The starting design was a nanobody set against a putative adenylate kinase from Archaea, in a sequence that may cover just one domain of the enzyme.

Target: MFEGMIVICGTPGTGKTTLGRMLERENYEVIHLTDFVKSKKLYTCYDEEFGSYVIDEERMVENLLAKREKVEKPGKPLIVEGIGATLLPKKTVHLCIILTCDPAIIEKRLKGKGYPRMKIERNIEAENLSVILGDALEKFGEEQCVQIDTTDLTKEDLLEKVKKLIRRHLKT

Starting nanobody: EVKLVESGGGLVQPGGSLRLSCAASGSLVSRLKMGWYRQTPGKQRDLVADIRPSGSINYGDSVKGRFTISRDNTKNTVYLQMNSLKPEDTAVYYCYGYRLGVGIYWGQGTQVTVSS

Predicted complex (target, then binder):
């Protein structure tokens, strides 16, 4: 039985959002954090230079916990995907899944999505230095984190791997 | 535009000390995790130390106990006190800043040379 949320994080381009959508199709309850924050206005301001909303951490956590109480069922924990998921308190998270990927593959994916060159370069550098993996390990500890290298995985392979991981943690 | 300006490098004898500083300017720099990586020619950059706006600190294994990072949030400036310097600490030290979703910003780097 899970005693917290499952979070899925990773550099843009590692496949986290696609995985989240596939898990929804498998009847998992999934929150896509970027959309959740935007739709519920859980931000303090818009960062013009970075082109993104600055998350109101306290309000985000309160709203996620409230949502979890309403939707979580036995065997179907609330899943939160997004790079902001590492802002969640350690005690609210049972398992953190960190997706990593060959930076060259991420670069191609982000180019295909029309990201500005400077933003691509900054994110590729962060992946090269394992910054998001480091953030997750710092926040949640090695015992609560599982890294999955998605470089050579199809999205179906990734989905099955994650489903097996979730089922394994249900038994403990 | 976010800018990171580092200072304080130089030449020092083994066993000596140096203090580096890095000032951040630009939009929302108060929310950046900031710190240093260092690089010797032909090698990848290695984490030296970083510190979050909250004060949470990480150190690279090779500098624990010898280097101290600190932060002045009113000036958006971080400081690296480097004590007991060794020849293997010789490198270009790059200030960096990071925030989720934005990626990494780099300073221009400052040379630290530890040599008799």
């Amino acid at each position: 039985m899970f005693e917290g949320m499952i979070v899925i994080c990773g550099t843009p381009g590692t496949g986290k959002t696609t995985l989240g959508r596939m898990l929804e199709r498998e009847n998992y309850e999934v929150i896509h954090l970027t959309d959740f924050v935007k739709s519920k206005k859980l931000y303090t301001c818009y960062d013009e230079e970075f082109g993104s909303y600055v998350i109101d951490e306290e309000r985000m956590v309160e709203n996620l916990l409230a949502k979890r109480e309403k939707v979580e069922k036995p065997g179907k924990p609330l899943i939160v995907e997004g790079i902001g998921a590492t802002l969640l308190p350690k005690k609210t998270v049972h398992l953190c899944i960190i997706l990593t990927c060959d930076p060259a593959i991420i670069e191609k994916r982000l180019k295909g999505k029309g990201y500005p060159r400077m933003k691509i370069e900054r994110n590729i550098e962060a992946e090269n230095l394992s910054v998001i993996l480091g953030d997750a390990l710092e926040k949640f500890g090695e015992e609560q984190c599982v890294q999955i290298d998605t470089t050579d995985l199809t999205k179906e392979d990734l989905l099955e791997k994650v489903k097996k991981l979730i089922r394994r943690h249900l038994k403990t | 535009e976010v800018k990171l300006v580092e200072s304080g490098g130089g030449l020092v004898q083994p066993g000596g000390s140096l203090r580096l500083s890095c000032a951040a300017s630009g939009s929302l720099v108060s929310r950046l995790k900031m710190g240093w990586y260092r690089q010797t020619p032909g090698k990848q950059r290695d984490l030296v130390a970083d510190i979050r706006p909250s004060g949470s600190i990480n150190y690279g294994d090779s500098v624990k106990g010898r280097f101290t990072i600190s932060r002045d949030n009113t000036k958006n400036t971080v400081y690296l006190q480097m004590n007991s310097l060794k020849p293997e600490d010789t490198a270009v030290y790059y200030c960096y800043g990071y925030r989720l979703g934005v990626g990494i910003y780099w300073g221009q780097g400052t040379q630290v040379t530890v040599s008799s």

Residues are numbered sequentially along each chain, not by an antibody scheme. All structures and binding effects here came from computation, not experiment.

The nanobody's CDR3 supplied much of the interface. Its L100 lay against target I83 and L87, V102 against F50, and Y98 and I104 against V131, while R99 formed a salt bridge with target D47. From CDR1 and CDR2, K33 and R52 reached the target's acidic D135, and framework W106 rested on target E125 and L129.

Round 1 changed S to I at position 27, K to S at 33 and G to T at 101, and predicted binding was much weaker. No reliable pose emerged. Serine could not replace K33's salt bridge to target D135, and threonine may have crowded the spot near target I83, but neither effect was isolated. The starting design stayed.

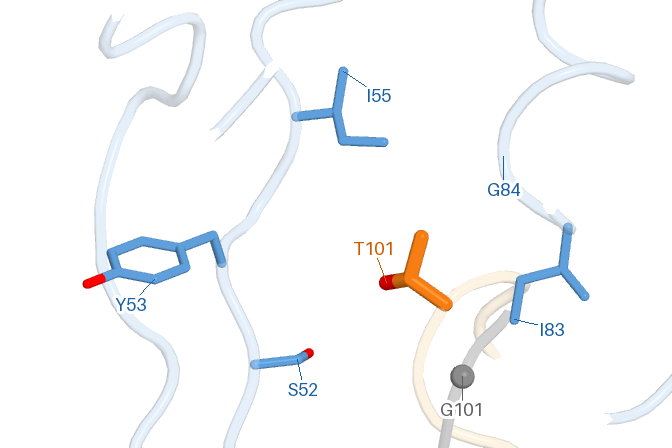
G to T at 101 near target S52, I55 and I83, with the old side chain gray, the new one orange and target residues blue. Each close-up shows one of several predicted models, with close polar atoms joined by dashes; the text goes by what most predictions agree on, which may be fewer bonds.

Round 2 changed S to Y at position 56 and G to D at 101. Predicted affinity increased greatly. In CDR3, G101 had only grazed the target, whereas D101 formed a salt bridge with target K119, a hydrogen bond with S52 and a backbone hydrogen bond with N123. A short acidic side chain seemed well matched to this basic, polar spot. In CDR2, position 56 traded its hydrogen bond to target E138 for packing against it. Both edits were kept, making this the best design so far.

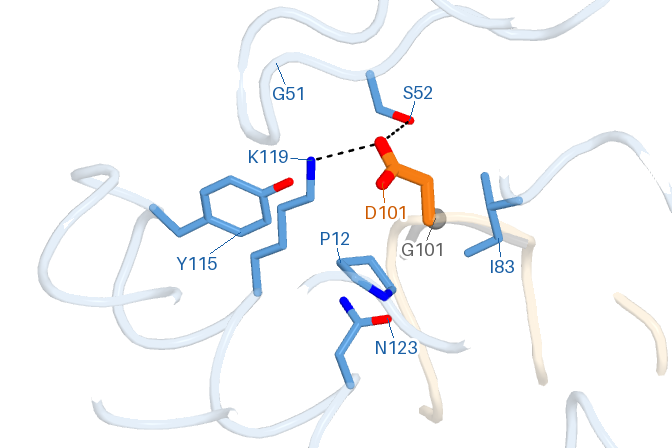
G to D at 101, with target S52, K119 and N123.

In round 3, L to F at position 28 and D to S at 101 came out far behind in the prediction. In CDR1, F28 extended the packing from target D47 to C45 and V54. S101 kept the backbone bond to target N123 but lost K119 and S52, which probably outweighed that gain.

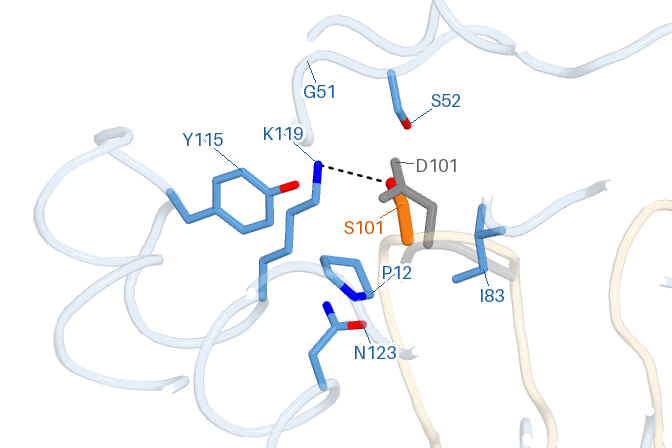
D to S at 101, with target S52, K119 and N123.

With R to S at position 31 and Y to I at 98, round 4 was predicted to bind much worse. S31 still touched target V54 but lost arginine's hydrogen bond to T44. I98 reached target V131 but no longer A126, suggesting that it filled this hydrophobic patch less well than the ring had.

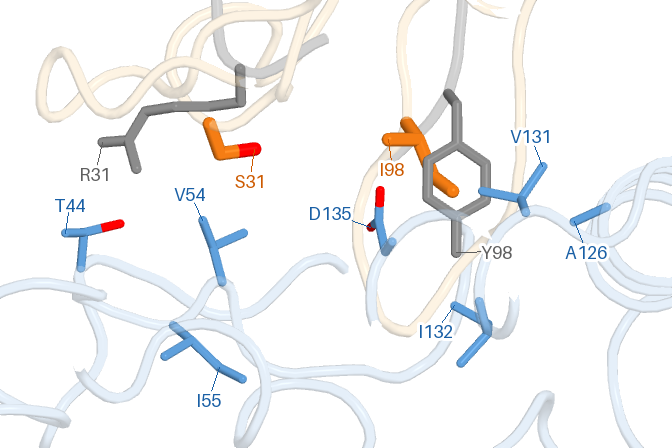
Y to I at 98 and R to S at 31, with target T44, V54, A126 and V131.

Round 5 changed R to F at position 31, K to R at 33 and S to D at 54, and predicted binding was stronger. R33 preserved the salt bridge to target D135 and also packed against it. Position 54, previously without a steady contact, now paired with target K139. Nearby, binder L32 settled onto target D135 and S30 bonded to E57. F31 gave up target T44 and V54, so the gain plausibly came from the charged edits, though they were not tested alone. All three were carried into the new best design so far.

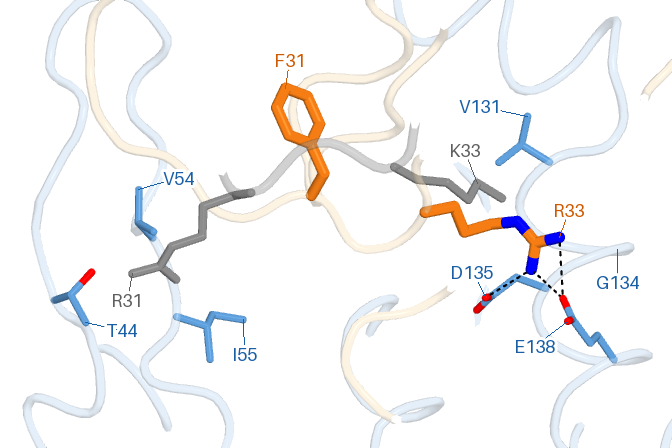
K to R at 33 and R to F at 31, with target T44, V54 and D135.

Round 6 tried L to D at position 32 and D to K at 50. Predicted affinity decreased sharply. In CDR2, K50 gained salt bridges to target D135 and E138 where aspartate had made no lasting contact, but binder R52 lost its own bridge to D135. D32 abandoned leucine's packing on target L87 and D135. An acid may be unwelcome so near D135, and the lysine may have competed with R52.

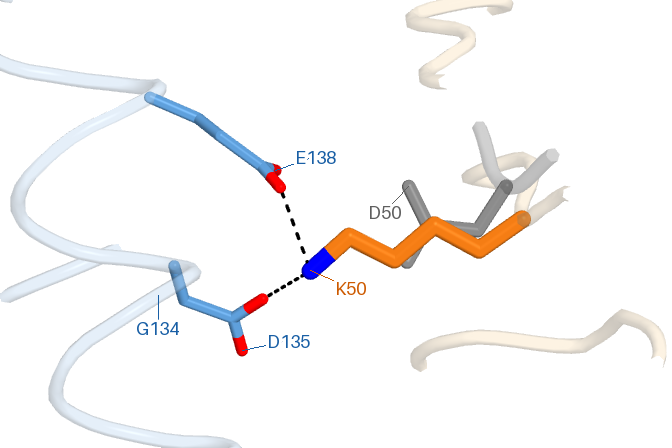
D to K at 50, with target D135 and E138.

Round 7 combined L to S at position 32, N to I at 58 and D to N at 101, and fell far behind in the prediction. The complex could not be modelled with confidence. The edits replaced residues that had touched target L87, E138 and K119, respectively. Asparagine has roughly aspartate's shape without its charge, so losing the K119 salt bridge was one likely cause.

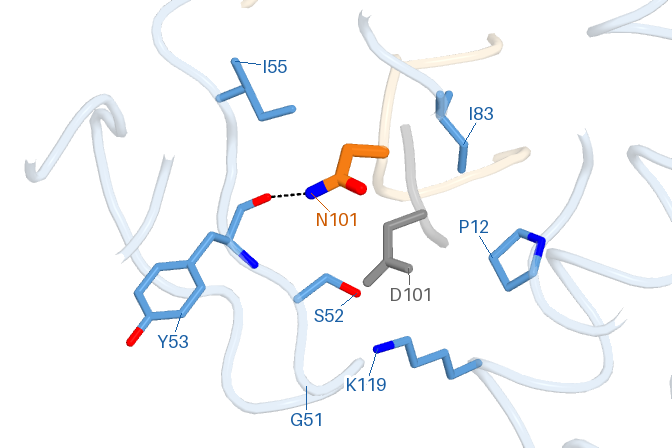
D to N at 101, with target S52, I83 and K119.

After Y to W at position 98 and G to R at 103 in round 8, predicted binding was far weaker. The pose shifted. W98 retained target V131 and I132 but exchanged A126 for D135. Where glycine had hardly touched anything, R103 bridged to target D47 and E49, yet sat near the like charge of R122. The added bulk may have pushed CDR3 out of place.

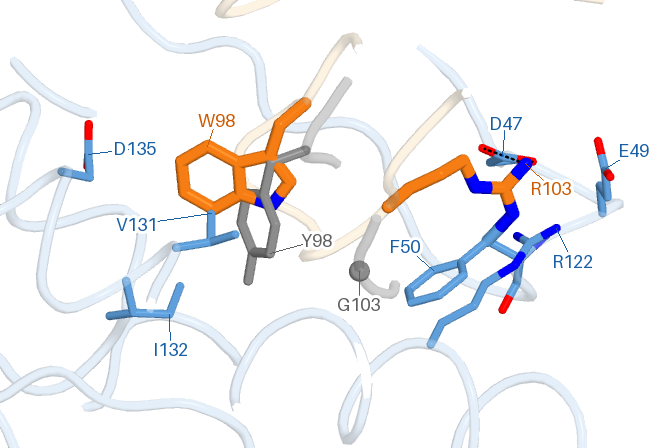
Y to W at 98 and G to R at 103, with target D47, E49, R122 and V131.

Round 9 changed Y to S at position 56, I to T at 57 and V to D at 102, and was predicted to bind worse. D102 bridged to target K119 but gave up valine's packing on F50, and the pose moved. S56 lost the tyrosine's contact, which by now was with target K139, and binder D54's bridge to that lysine went too. Position 57 only brushed target E138 either way. The new charge pair apparently did not repay those losses.

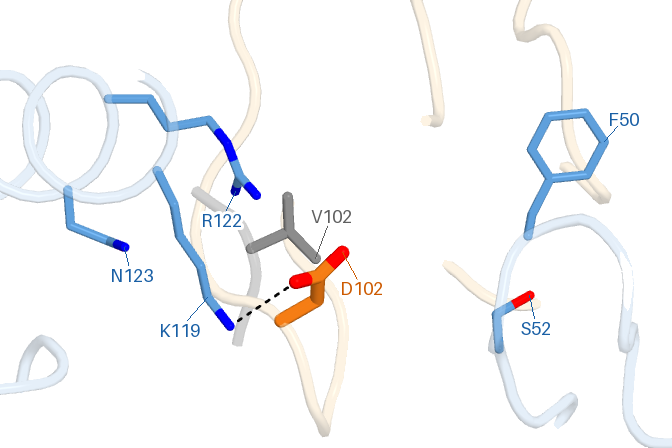
V to D at 102, with target F50, K119 and R122.

Round 10 brought Y to F at position 98, V to W at 102 and Y to N at 105. Predicted affinity dropped steeply. F98 kept the hydrophobic contacts and added target I83, while N105 still lay against target R122 and gained a hydrogen bond to it. W102, however, left target F50 for K119, and the salt bridges of binder D101 and R99 disappeared. The large ring may have disrupted both.

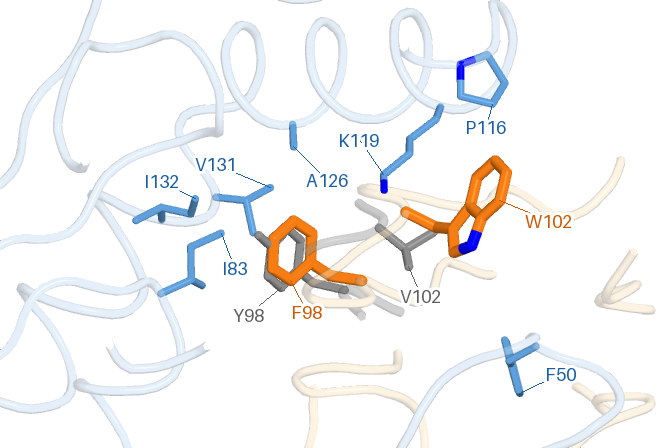
Y to F at 98 and V to W at 102, with target F50, I83, K119 and V131.

In round 11, Y to L at position 56 and Y to Q at 105 gave weaker predicted binding. The new residues packed where the tyrosines had, on target K139 and R122 respectively, so their own contacts explained little. The effect may have been indirect, since binder D101 lost its salt bridge to target K119 and its bonds to S52 and N123.

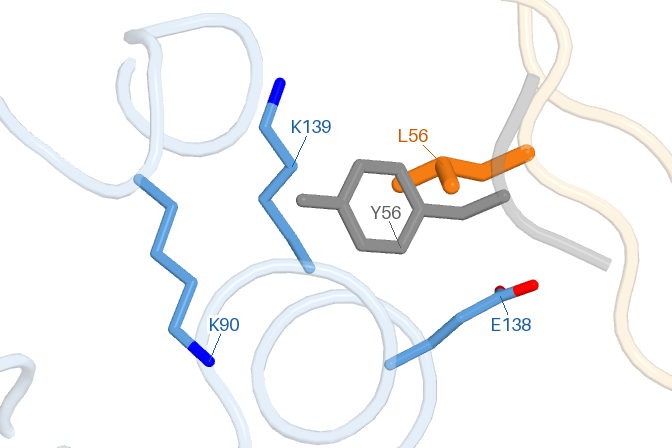
Y to L at 56, with target E138 and K139.

Round 12, with R to D at position 52 and V to R at 102, came out behind in the prediction. R102 stayed on target F50 and added bonds to D47 and S52. D52 paired with target K139, but it lost arginine's bonds to D135 and the T86 backbone and put a negative charge beside D135. That repulsion was a plausible cost.

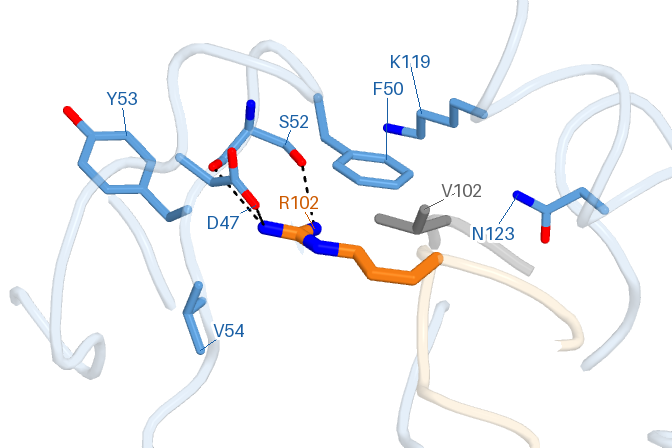
V to R at 102, with target D47, F50 and S52.

Round 13 changed L to F at position 32 and D to N at 50, and predicted affinity was essentially unchanged. Neither new residue held a contact, and binder R52 lost target D135 and T86. Meanwhile binder L28 and F31 picked up packing on target D47, C45 and V54, perhaps compensating. Leucine's contacts at 32 therefore looked dispensable. The round 5 design remained the best design so far.

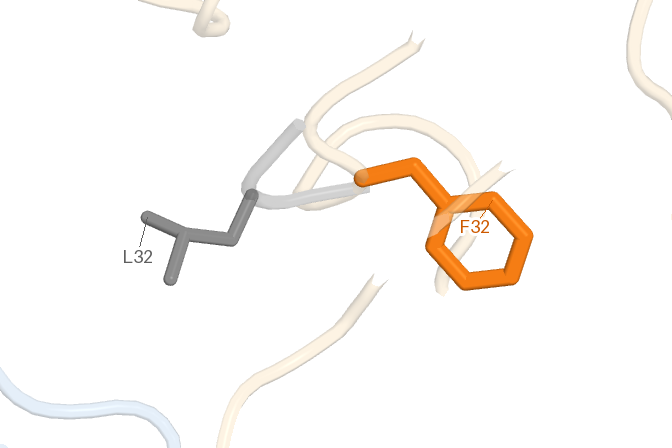
L to F at 32, with the old binder laid onto the new pose and no target residue close enough to draw.

Round 14 changed R to S at position 33, G to F at 103 and I to S at 104. It was predicted to bind far worse, and no dependable pose was found. The serines removed the charge facing target D135 and the hydrophobic side chain covering E125, A126 and V131. Phenylalanine added bulk beside target R122 and N123. Any of these could have contributed.

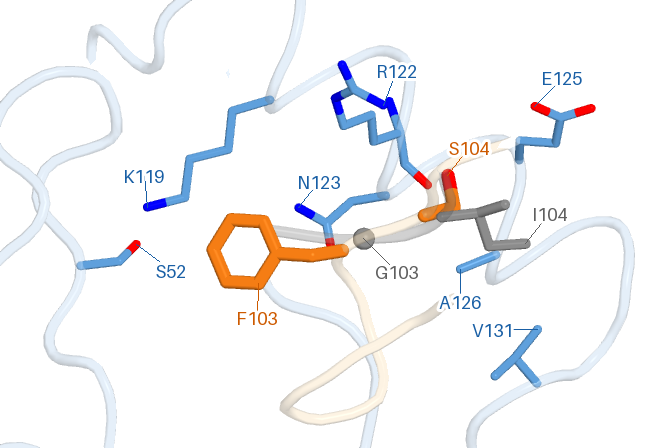
I to S at 104 and G to F at 103, laid onto the earlier design's pose, with target R122, N123, A126 and V131.

With D to Q at position 101 and V to S at 102 in round 15, predicted binding was much weaker. Both new residues merely skimmed the target. Position 101 lost its bonds to target K119, S52 and N123, and 102 lost F50 and N123, which probably loosened the tip of CDR3.

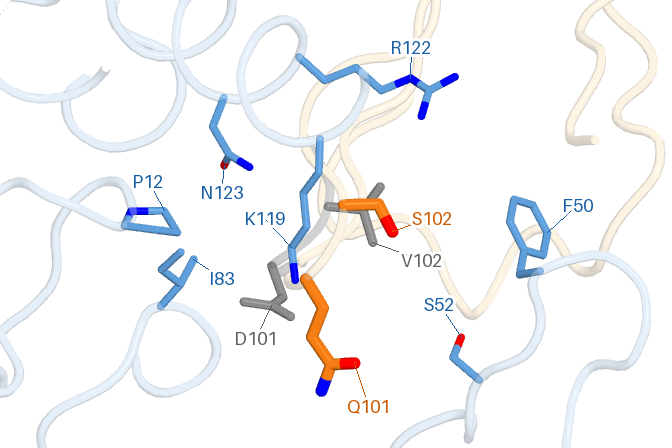
D to Q at 101 and V to S at 102, with target F50, S52, K119 and N123.

The best design overall was the one from round 5, carrying F31, R33, D54, Y56 and D101. It had a confidently modelled interface and was predicted to bind far better than the start.

Final nanobody: EVKLVESGGGLVQPGGSLRLSCAASGSLVSFLRMGWYRQTPGKQRDLVADIRPDGYINYGDSVKGRFTISRDNTKNTVYLQMNSLKPEDTAVYYCYGYRLDVGIYWGQGTQVTVSS

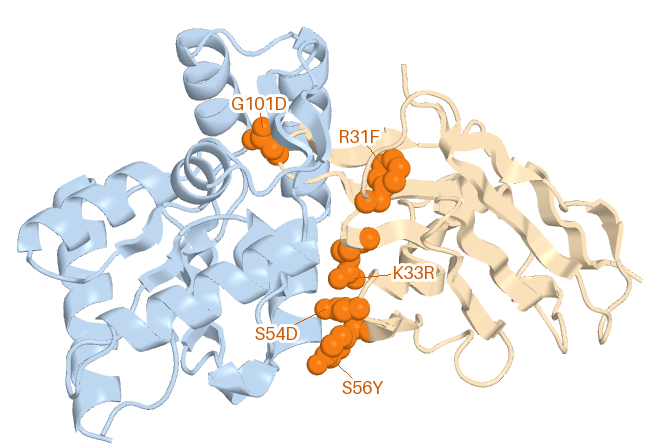
The final complex, with the target pale blue, the nanobody pale orange and side chains that differ from the start as orange spheres.

For this target, the predictions favor a nanobody with well-placed charges around a hydrophobic CDR3, though edits always came in groups and single positions remain inferences. The clearest preference was aspartate at binder position 101, facing target K119 and S52, since every variant replacing it fell far behind. The favored arrangement also put positive side chains at binder 33 and 52 for target D135, arginine at 99 for D47, and aspartate at 54 with tyrosine at 56 for K139. For packing, it used binder Y98 and I104 on target A126 and V131, L100 on I83, V102 on F50, Y105 on R122, and W106 on E125 and L129.

The predictions argue against serine at binder 33, acids at 32 or 52 near target D135, tryptophan at 102, and bulky replacements for G103. They also gave little reward for new salt bridges that arrived at the expense of established contacts.